Mutational series of a minibinder against a DUF7704 domain-containing protein

The target was a DUF7704 domain-containing protein from Sordariomycetes fungi, and the sequence used may represent a single domain of it.

Target sequence: MTSQLPAFPRFVFTIAEPISLISGTIGAVVLPRYFITAQTPTPILSFPEQSLLVAQQLGNMYFLAFLLGLFVLHSTTEIKVVRSYLWALWLADIGHMAVTCRVLGWEESVNILRWNEMTWGNLGATGFLFAVRSLYFLGAFGRDGEDEEDKRGRKKTRAKKEL

The binder was a helical miniprotein of 72 residues.

Starting binder sequence: SHQAEEEDDDLFVQKDEIARIARNGLLSPEETKKLVIDLYKRAEEHEKEHPALAFFTGFIKFDLIRIYRALN

Modelled complex:
Amino acid sequence: MTSQLPAFPRFVFTIAEPISLISGTIGAVVLPRYFITAQTPTPILSFPEQSLLVAQQLGNMYFLAFLLGLFVLHSTTEIKVVRSYLWALWLADIGHMAVTCRVLGWEESVNILRWNEMTWGNLGATGFLFAVRSLYFLGAFGRDGEDEEDKRGRKKTRAKKEL
Amino acid sequence: SHQAEEEDDDLFVQKDEIARIARNGLLSPEETKKLVIDLYKRAEEHEKEHPALAFFTGFIKFDLIRIYRALN
């Protein structure tokens, strides 16, 4: 049962975001050397074996986020729960982008033409999700929880009273 | 298997390195095309040995074709 979100954010958070999370899960868990080396445009190819464990544990956290997203957005109709979940992700987006930008530095962070696939995930996909969450909270996509039929019903009732 | 997964991992590492070389012009187009062809053949050999991994090797081959076309 999908939440009462407006159509576009609902699509983004129930379809696009889970795809991005599974992509991150596969990258970190199944391709940990690629996941690590691609984090920067000039990779450090010599790293301790513990780095693989850390990457794979991060991949498991991506999978946890995938599961929580599906369970929250499909198992509750309570909009306060959905909004709290989205606020947590909004803060996490900031942290994710901030750490990435700090490590890449200014030049690599803004040179979109030189981004590899991992930077598109870390900054591109995360930035897109952050923007959609921000616009949702600003009301750019309309109100939660109402459809046009409910609005028309209320207008008819109000019009009858005024007659 | 572990060996097949390590080969997929390394194919992705090498593909990303070739993409970086191409984006930054670190080698001539001819030299870069040779790297692309060599890795493509390696990916095809791996796919034949492990057809269940075709999603990963298919992704790599598609990306290598895209890089090759951009070098023309």

The site on the target comprised a hydrophobic patch (I26, V30 and L31), the adjoining helical residues R33, Y34, T37 and A38, a loop from T40 to F47, and a polar group (E108, R114, N116 and E117). The binder faced it mainly with helix 1 and in part with helix 3. All structures and outcomes described here were computational predictions, and none was tested experimentally. Each variant was made from, and compared with, the best design at that point, termed the reference.

The first variant carried R20Y in helix 1, where the arginine only grazed target loop residues P41 and P43. There was reason to expect that R20Y weakened binding, and the starting design remained the reference. The variant could not be placed reliably on the target, so no contacts were available to explain the result.

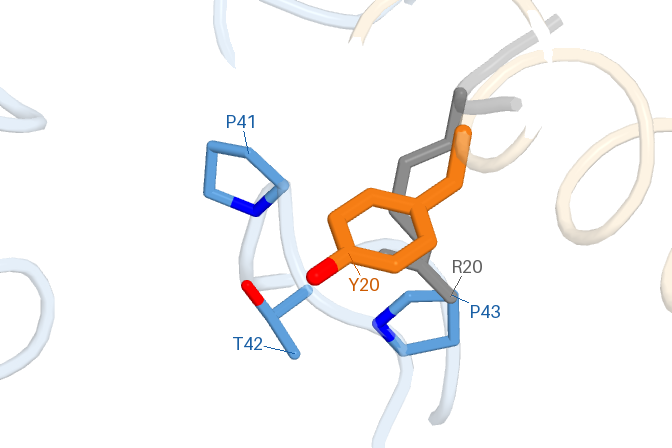
R20Y near target P41, T42 and P43, with the old side chain in gray, the new one in orange and target residues in blue. In every panel, a dashed line is a polar contact in that particular model; the text follows the consensus of the predictions, so the two can differ.

D9T replaced a helix 1 aspartate that lay against target L31 and R33 and hydrogen-bonded to the backbone of R33 and Y34. Modelled binding dropped sharply, and the mutation was not kept. No dependable binding mode emerged. Threonine, neutral and branched close to the main chain, probably could not reproduce the hydrogen bonds of the carboxylate.

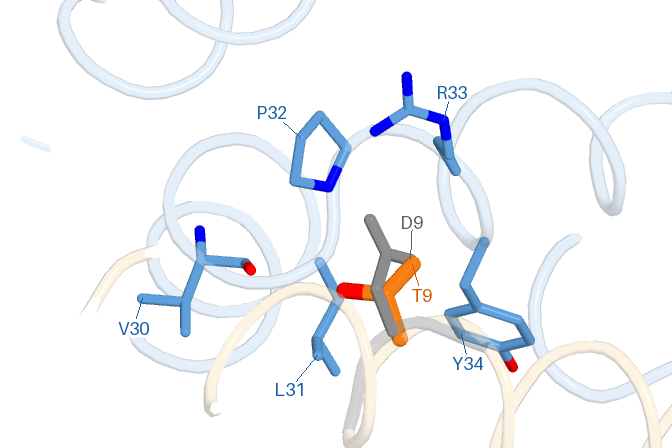
D9T superimposed on the reference pose, with target V30, L31, P32, R33 and Y34.

D16T+R23I altered two helix 1 residues, of which D16 rested on target Y34 and R23 on target R114 and N116. The predicted interaction lost strength against the reference, and the pair was discarded. The position of the binder became uncertain, and the loss could not be assigned to either mutation.

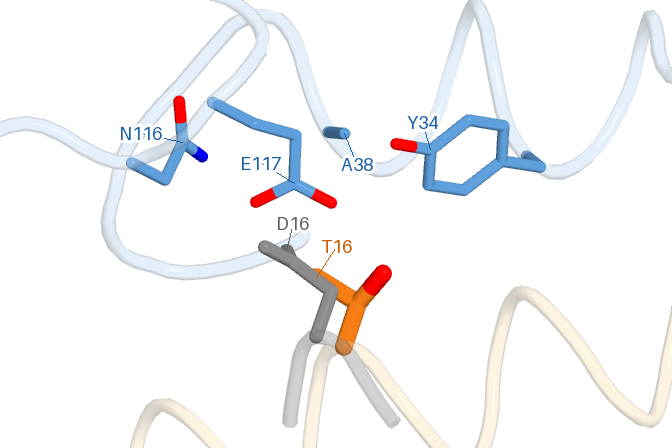
D16T with target Y34, A38, N116 and E117.

F56Y added a hydroxyl to the helix 3 ring that covered target I26, V30 and L31. Weaker binding was expected of this variant, and F56 was retained. The complex was too uncertain to inspect, although a polar group would plausibly be costly to bury against side chains that offer it no hydrogen bond.

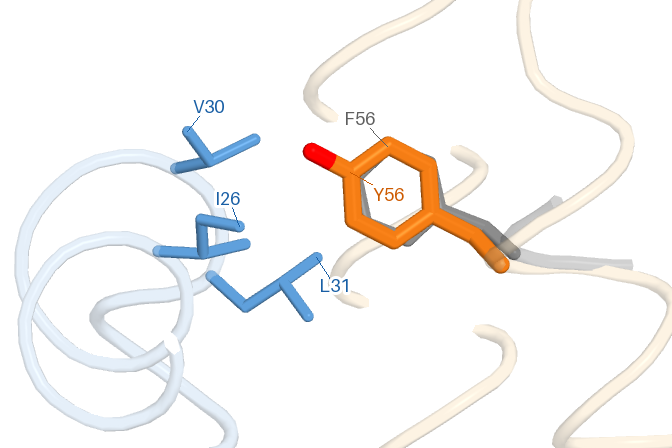
F56Y with target I26, V30 and L31.

E5L changed a glutamate near the start of helix 1 that had only marginal contact with target V30. Modelled binding rose, and the variant became the reference. L5 packed against V30, and farther along the helix binder R20 settled onto target P41. Leucine likely gave the valine a nonpolar partner that the charged glutamate could not provide.

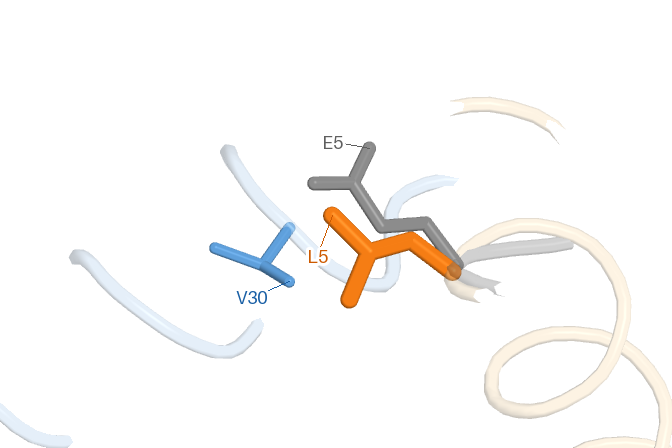
E5L with target V30.

V13F enlarged a helix 1 side chain that sat among target R33, Y34 and T37. The computed interaction lost a great deal of strength against the E5L reference, and the valine was kept. No trustworthy arrangement of the two chains was found. A space suited to valine may have been too small for a phenyl ring.

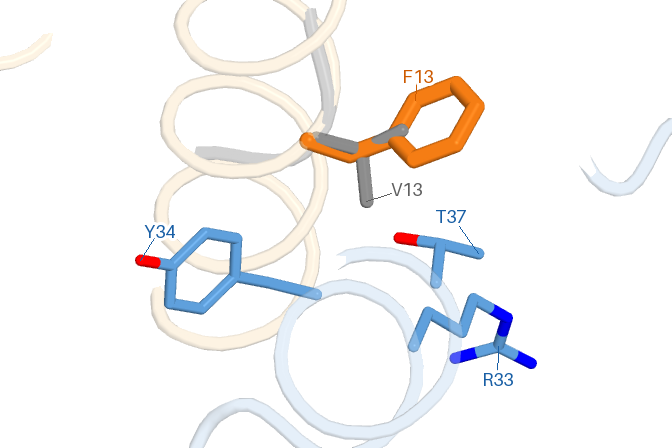
V13F with target R33, Y34 and T37.

D9V replaced the aspartate that, in this reference, formed a salt bridge with target R33 alongside its earlier packing and backbone hydrogen bonds. There was reason to expect much weaker binding, and the mutation was dropped. The binder had no well-defined placement. Valine could supply neither the charge nor the side-chain hydrogen bonds, which probably accounted for the loss.

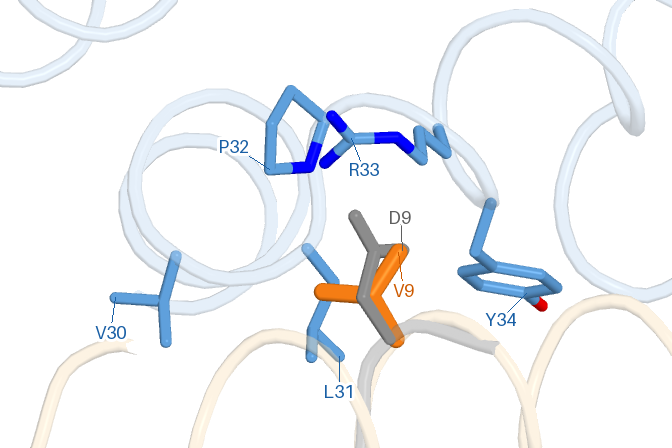
D9V overlaid on the reference pose, with target V30 through Y34.

L5H+D16H put histidines in place of the leucine on target V30 and the aspartate on target Y34. Predicted binding fell, leaving the reference unchanged. H5 still touched V30, and H16 reached target A38 and N116 as well as Y34, but binder R20 no longer packed against target P41. A more polar partner for V30 may have been the cost, though this variant did not separate the two mutations.

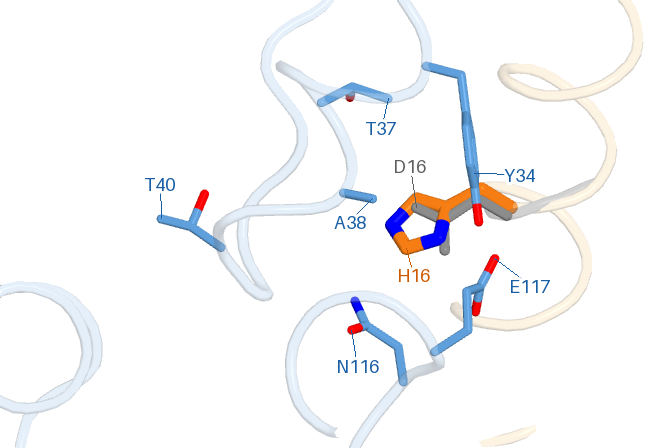
D16H with target Y34, T37, A38, T40, N116 and E117.

F56V shortened the helix 3 residue that now contacted target I26 and V30. The modelled interaction lost strength against the reference, and F56 stayed. V56 made no consistent contact with the target, and the packing of binder R20 on target P41 was lost. Valine, although hydrophobic, was apparently too short to reach the patch.

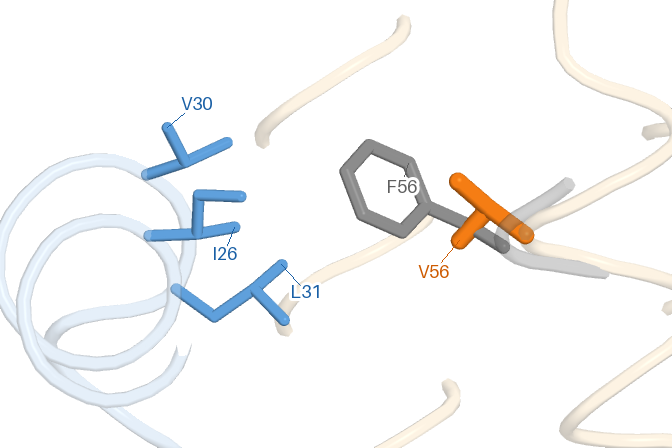
F56V with target I26, V30 and L31.

R20Y was next made in the E5L background, where the arginine lay against target P41 and P43 and hydrogen-bonded to the P41 backbone. Binding was expected to be stronger, and E5L+R20Y became the reference. Y20 packed along target P41, T42 and P43, while binder R23 gained a hydrogen bond to the P41 backbone and binder F56 reached target L31. Aromatic rings often pack well on proline, which may explain the gain. Because the same mutation had fared worse in the starting design, its benefit appeared to depend on L5, perhaps through a better-seated helix 1.

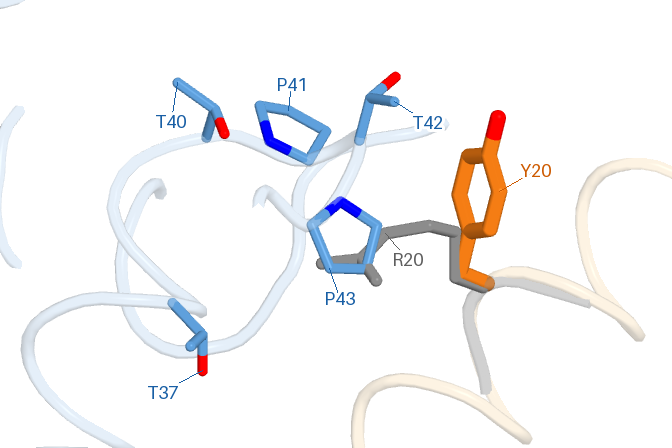
R20Y with target T37, T40, P41, T42 and P43.

D63A removed a helix 3 carboxylate that lay close to the like charge of target E117. Computed binding dropped steeply, and D63 was retained. The variant had no reliable bound orientation. Relief of charge repulsion would ordinarily help, so the interface contacts did not explain this result.

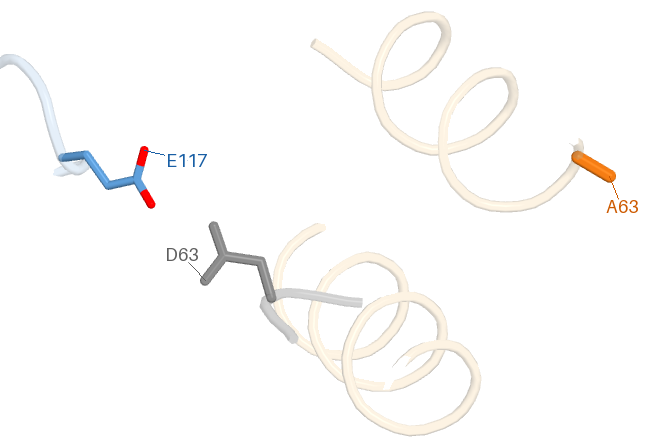
D63A superimposed on the reference pose, with target E117.

D9L put leucine in place of the aspartate that touched target L31 and R33 and bonded to the backbone of R33 and Y34. The predicted interaction was far weaker than that of the reference, and the mutation was rejected. As with threonine and valine, the binding mode was unresolved. Leucine resembles aspartate in its branching, which suggested that the position needed the carboxylate itself.

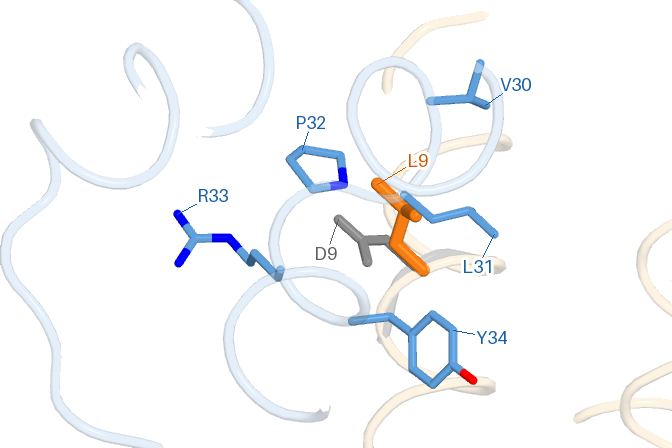
D9L overlaid on the reference pose, with target V30 through Y34.

Y20Q exchanged the ring lying along target P41, T42 and P43 for a flexible amide. There was reason to expect a large loss of binding, and Y20 was kept. Q20 contacted only P41, and binder R23 lost its hydrogen bond to the backbone of that proline. Glutamine probably lacked the broad, flat surface needed to cover the loop.

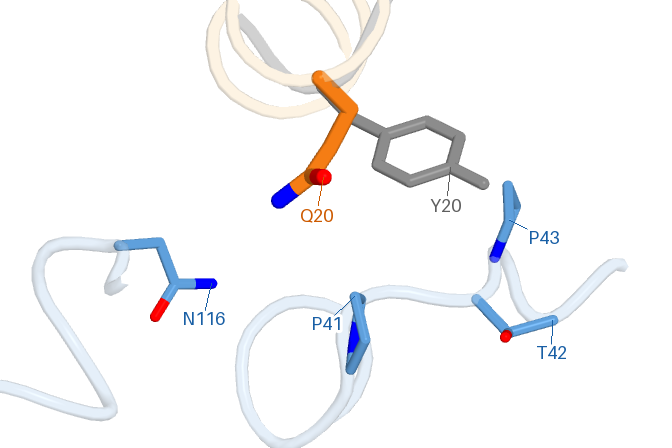
Y20Q with target P41, T42, P43 and N116.

D16H was then made on its own, at an aspartate whose packing partner was target Y34. Modelled binding rose, and E5L+D16H+R20Y became the reference. H16 packed against target Y34, T37, A38, P41 and P43 and hydrogen-bonded to the backbone of T37, T40 and P41. Binder D9 regained its salt bridge with target R33, and binder V13 and E17 reached target F47 and P43, respectively. In exchange, binder R23 lost hydrogen bonds to the backbone of target P41 and R114, and binder F56 left target V30. The imidazole seemed to fill the junction of the target helix and loop while pairing with its backbone. Its earlier, poorer showing had come alongside L5H and without Y20.

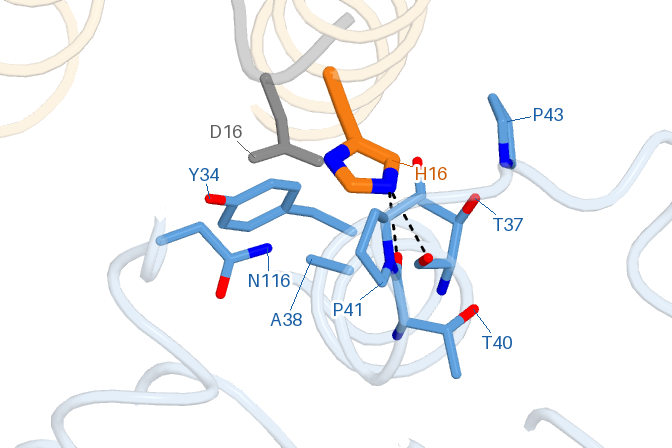
D16H with target Y34, T37, A38, T40, P41, P43 and N116.

D9I+Y20F replaced the aspartate engaged with target L31, R33 and Y34 and removed the hydroxyl from the tyrosine on target T42 and P43. The computed interaction lost much of its strength against the reference, and neither mutation was carried forward. No credible complex was obtained. The other substitutions at position 9 made D9I the likelier cause, but the effect of Y20F alone remained unknown.

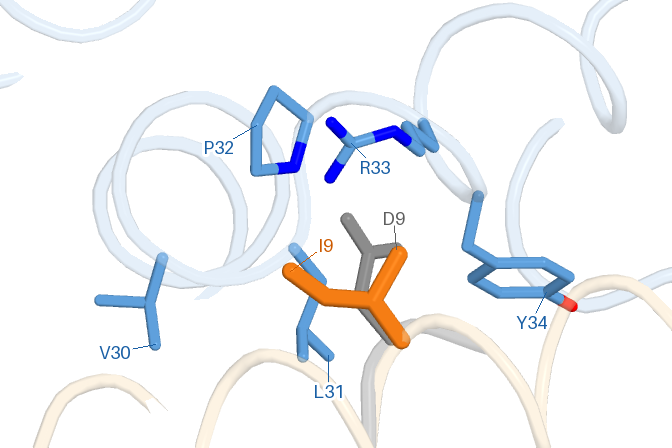
D9I superimposed on the reference pose, with target V30 through Y34.

F12M+Y20D removed two aromatic rings from helix 1, one on target L31 and Y34 and the other on target T42 and P43. Weaker binding was expected, and the reference stood. M12 kept the partners of the phenylalanine, whereas D20 touched only P43, and binder H16 lost its packing on target Y34. Reduced coverage of the loop was a plausible cause, in keeping with Y20Q, although a contribution from F12M could not be excluded.

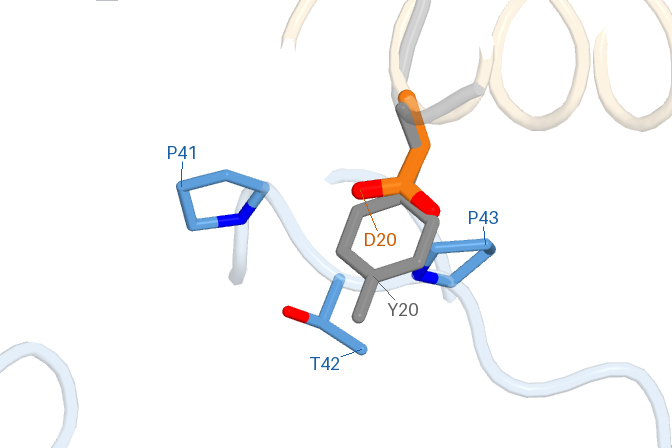
Y20D with target P41, T42 and P43.

D8L+F59M changed two peripheral residues, D8 in helix 1, which skimmed target L31, and F59 in helix 3, which scarcely reached target E117. Predicted binding rose, and both mutations joined the reference. L8 packed against L31, M59 remained at the margin of E117, and binder H16 gave up its hydrogen bond to the target P41 backbone. The added hydrophobic contact offered a possible explanation, but neither mutation was examined alone, so the gain belonged to the pair.

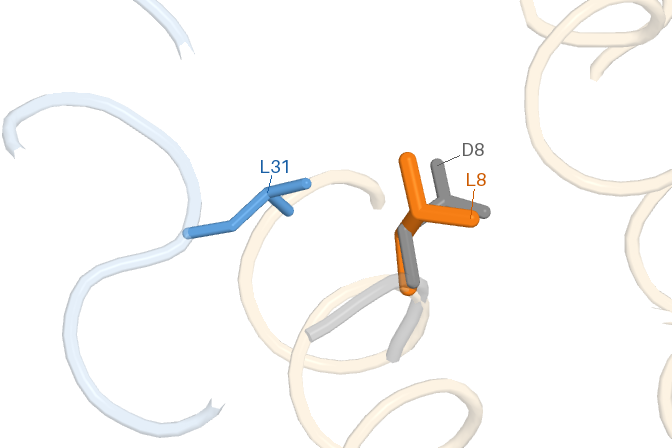
D8L with target L31.

H16N substituted a smaller amide for the ring that contacted target Y34, T37, A38, P41 and P43 and bonded to the backbone of T37 and T40. The modelled interaction lost strength against the reference, and H16 was retained. N16 touched only Y34 and A38. Binder V13 and E17 lost contact with target F47 and P43, respectively, and binder K15 lost a hydrogen bond to target Y34. Asparagine can form hydrogen bonds but, like aspartate, was probably too short to reach the loop.

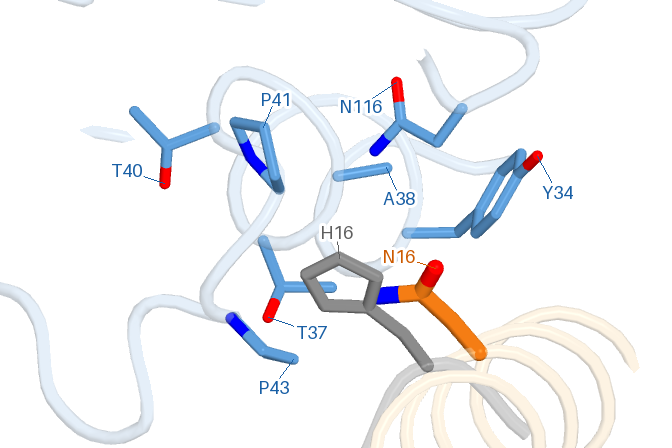
H16N with target Y34, T37, A38, T40, P41, P43 and N116.

D9V+F12Y altered neighboring turns of helix 1, where D9 held its packing, backbone hydrogen bonds and salt bridge around target R33, and F12 lay on target L31 and Y34. There was reason to expect far weaker binding, and the pair was not adopted. The binder could not be positioned with confidence. D9V alone had behaved similarly in an earlier background, so little could be inferred about F12Y.

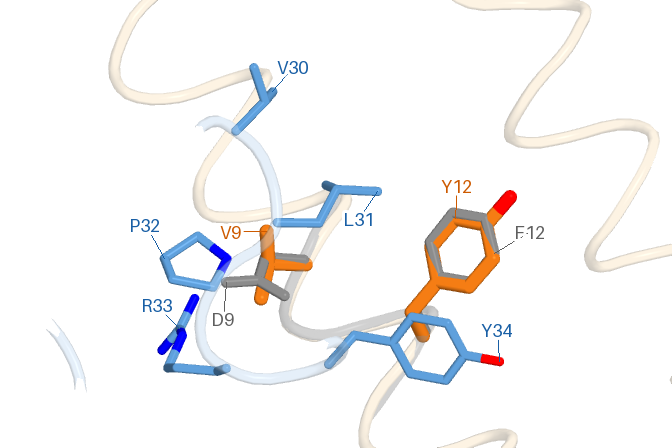
D9V+F12Y overlaid on the reference pose, with target V30 through Y34.

The best design of the series was E5L+D8L+D16H+R20Y+F59M. It was predicted to bind far better than the starting design, and its interface was modelled with confidence.

Final binder sequence: SHQALEELDDLFVQKHEIAYIARNGLLSPEETKKLVIDLYKRAEEHEKEHPALAFFTGMIKFDLIRIYRALN

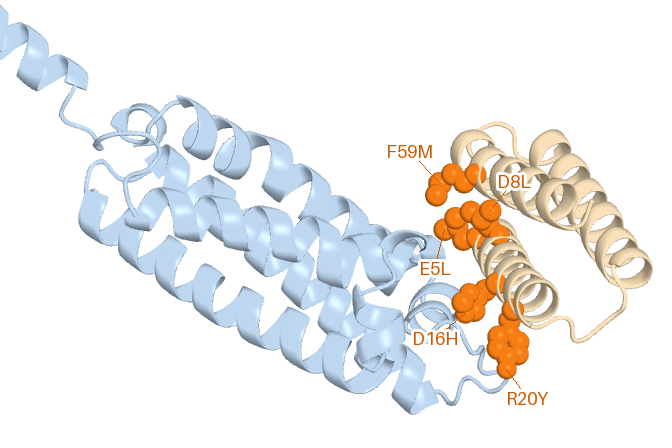
The whole final complex, with the target in pale blue, the binder in pale orange and side chains that differ from the start as orange spheres.

Taken together, the predictions favored a binder helix running from the hydrophobic patch of the target to its proline-containing loop. Binder position 9 called for aspartate, which bonded to the backbone of target R33 and Y34 and paired with the R33 charge. Around it, nonpolar side chains suited the patch: L5 on target V30, F12 on target L31 and Y34, F56 from helix 3 on target I26, and L8, supported only together with M59, on target L31. Farther along, the preferred residues were a compact valine at 13, a histidine at 16 to reach the backbone of target T37 and T40, and, once L5 was present, a tyrosine at 20 across target P41 to P43. Binder E17 also lay against the loop, and binder K15 and R23 formed salt bridges with target E117 and E108, respectively, although none of the three was varied alone.

The predictions argued against threonine or hydrophobic residues at binder position 9, a bulky ring at 13, shorter polar side chains at 16, loss of the ring at 20, and either a hydroxyl or a short side chain at 56. They also favored keeping binder D63 over replacing it with alanine, despite its proximity to the like charge of target E117.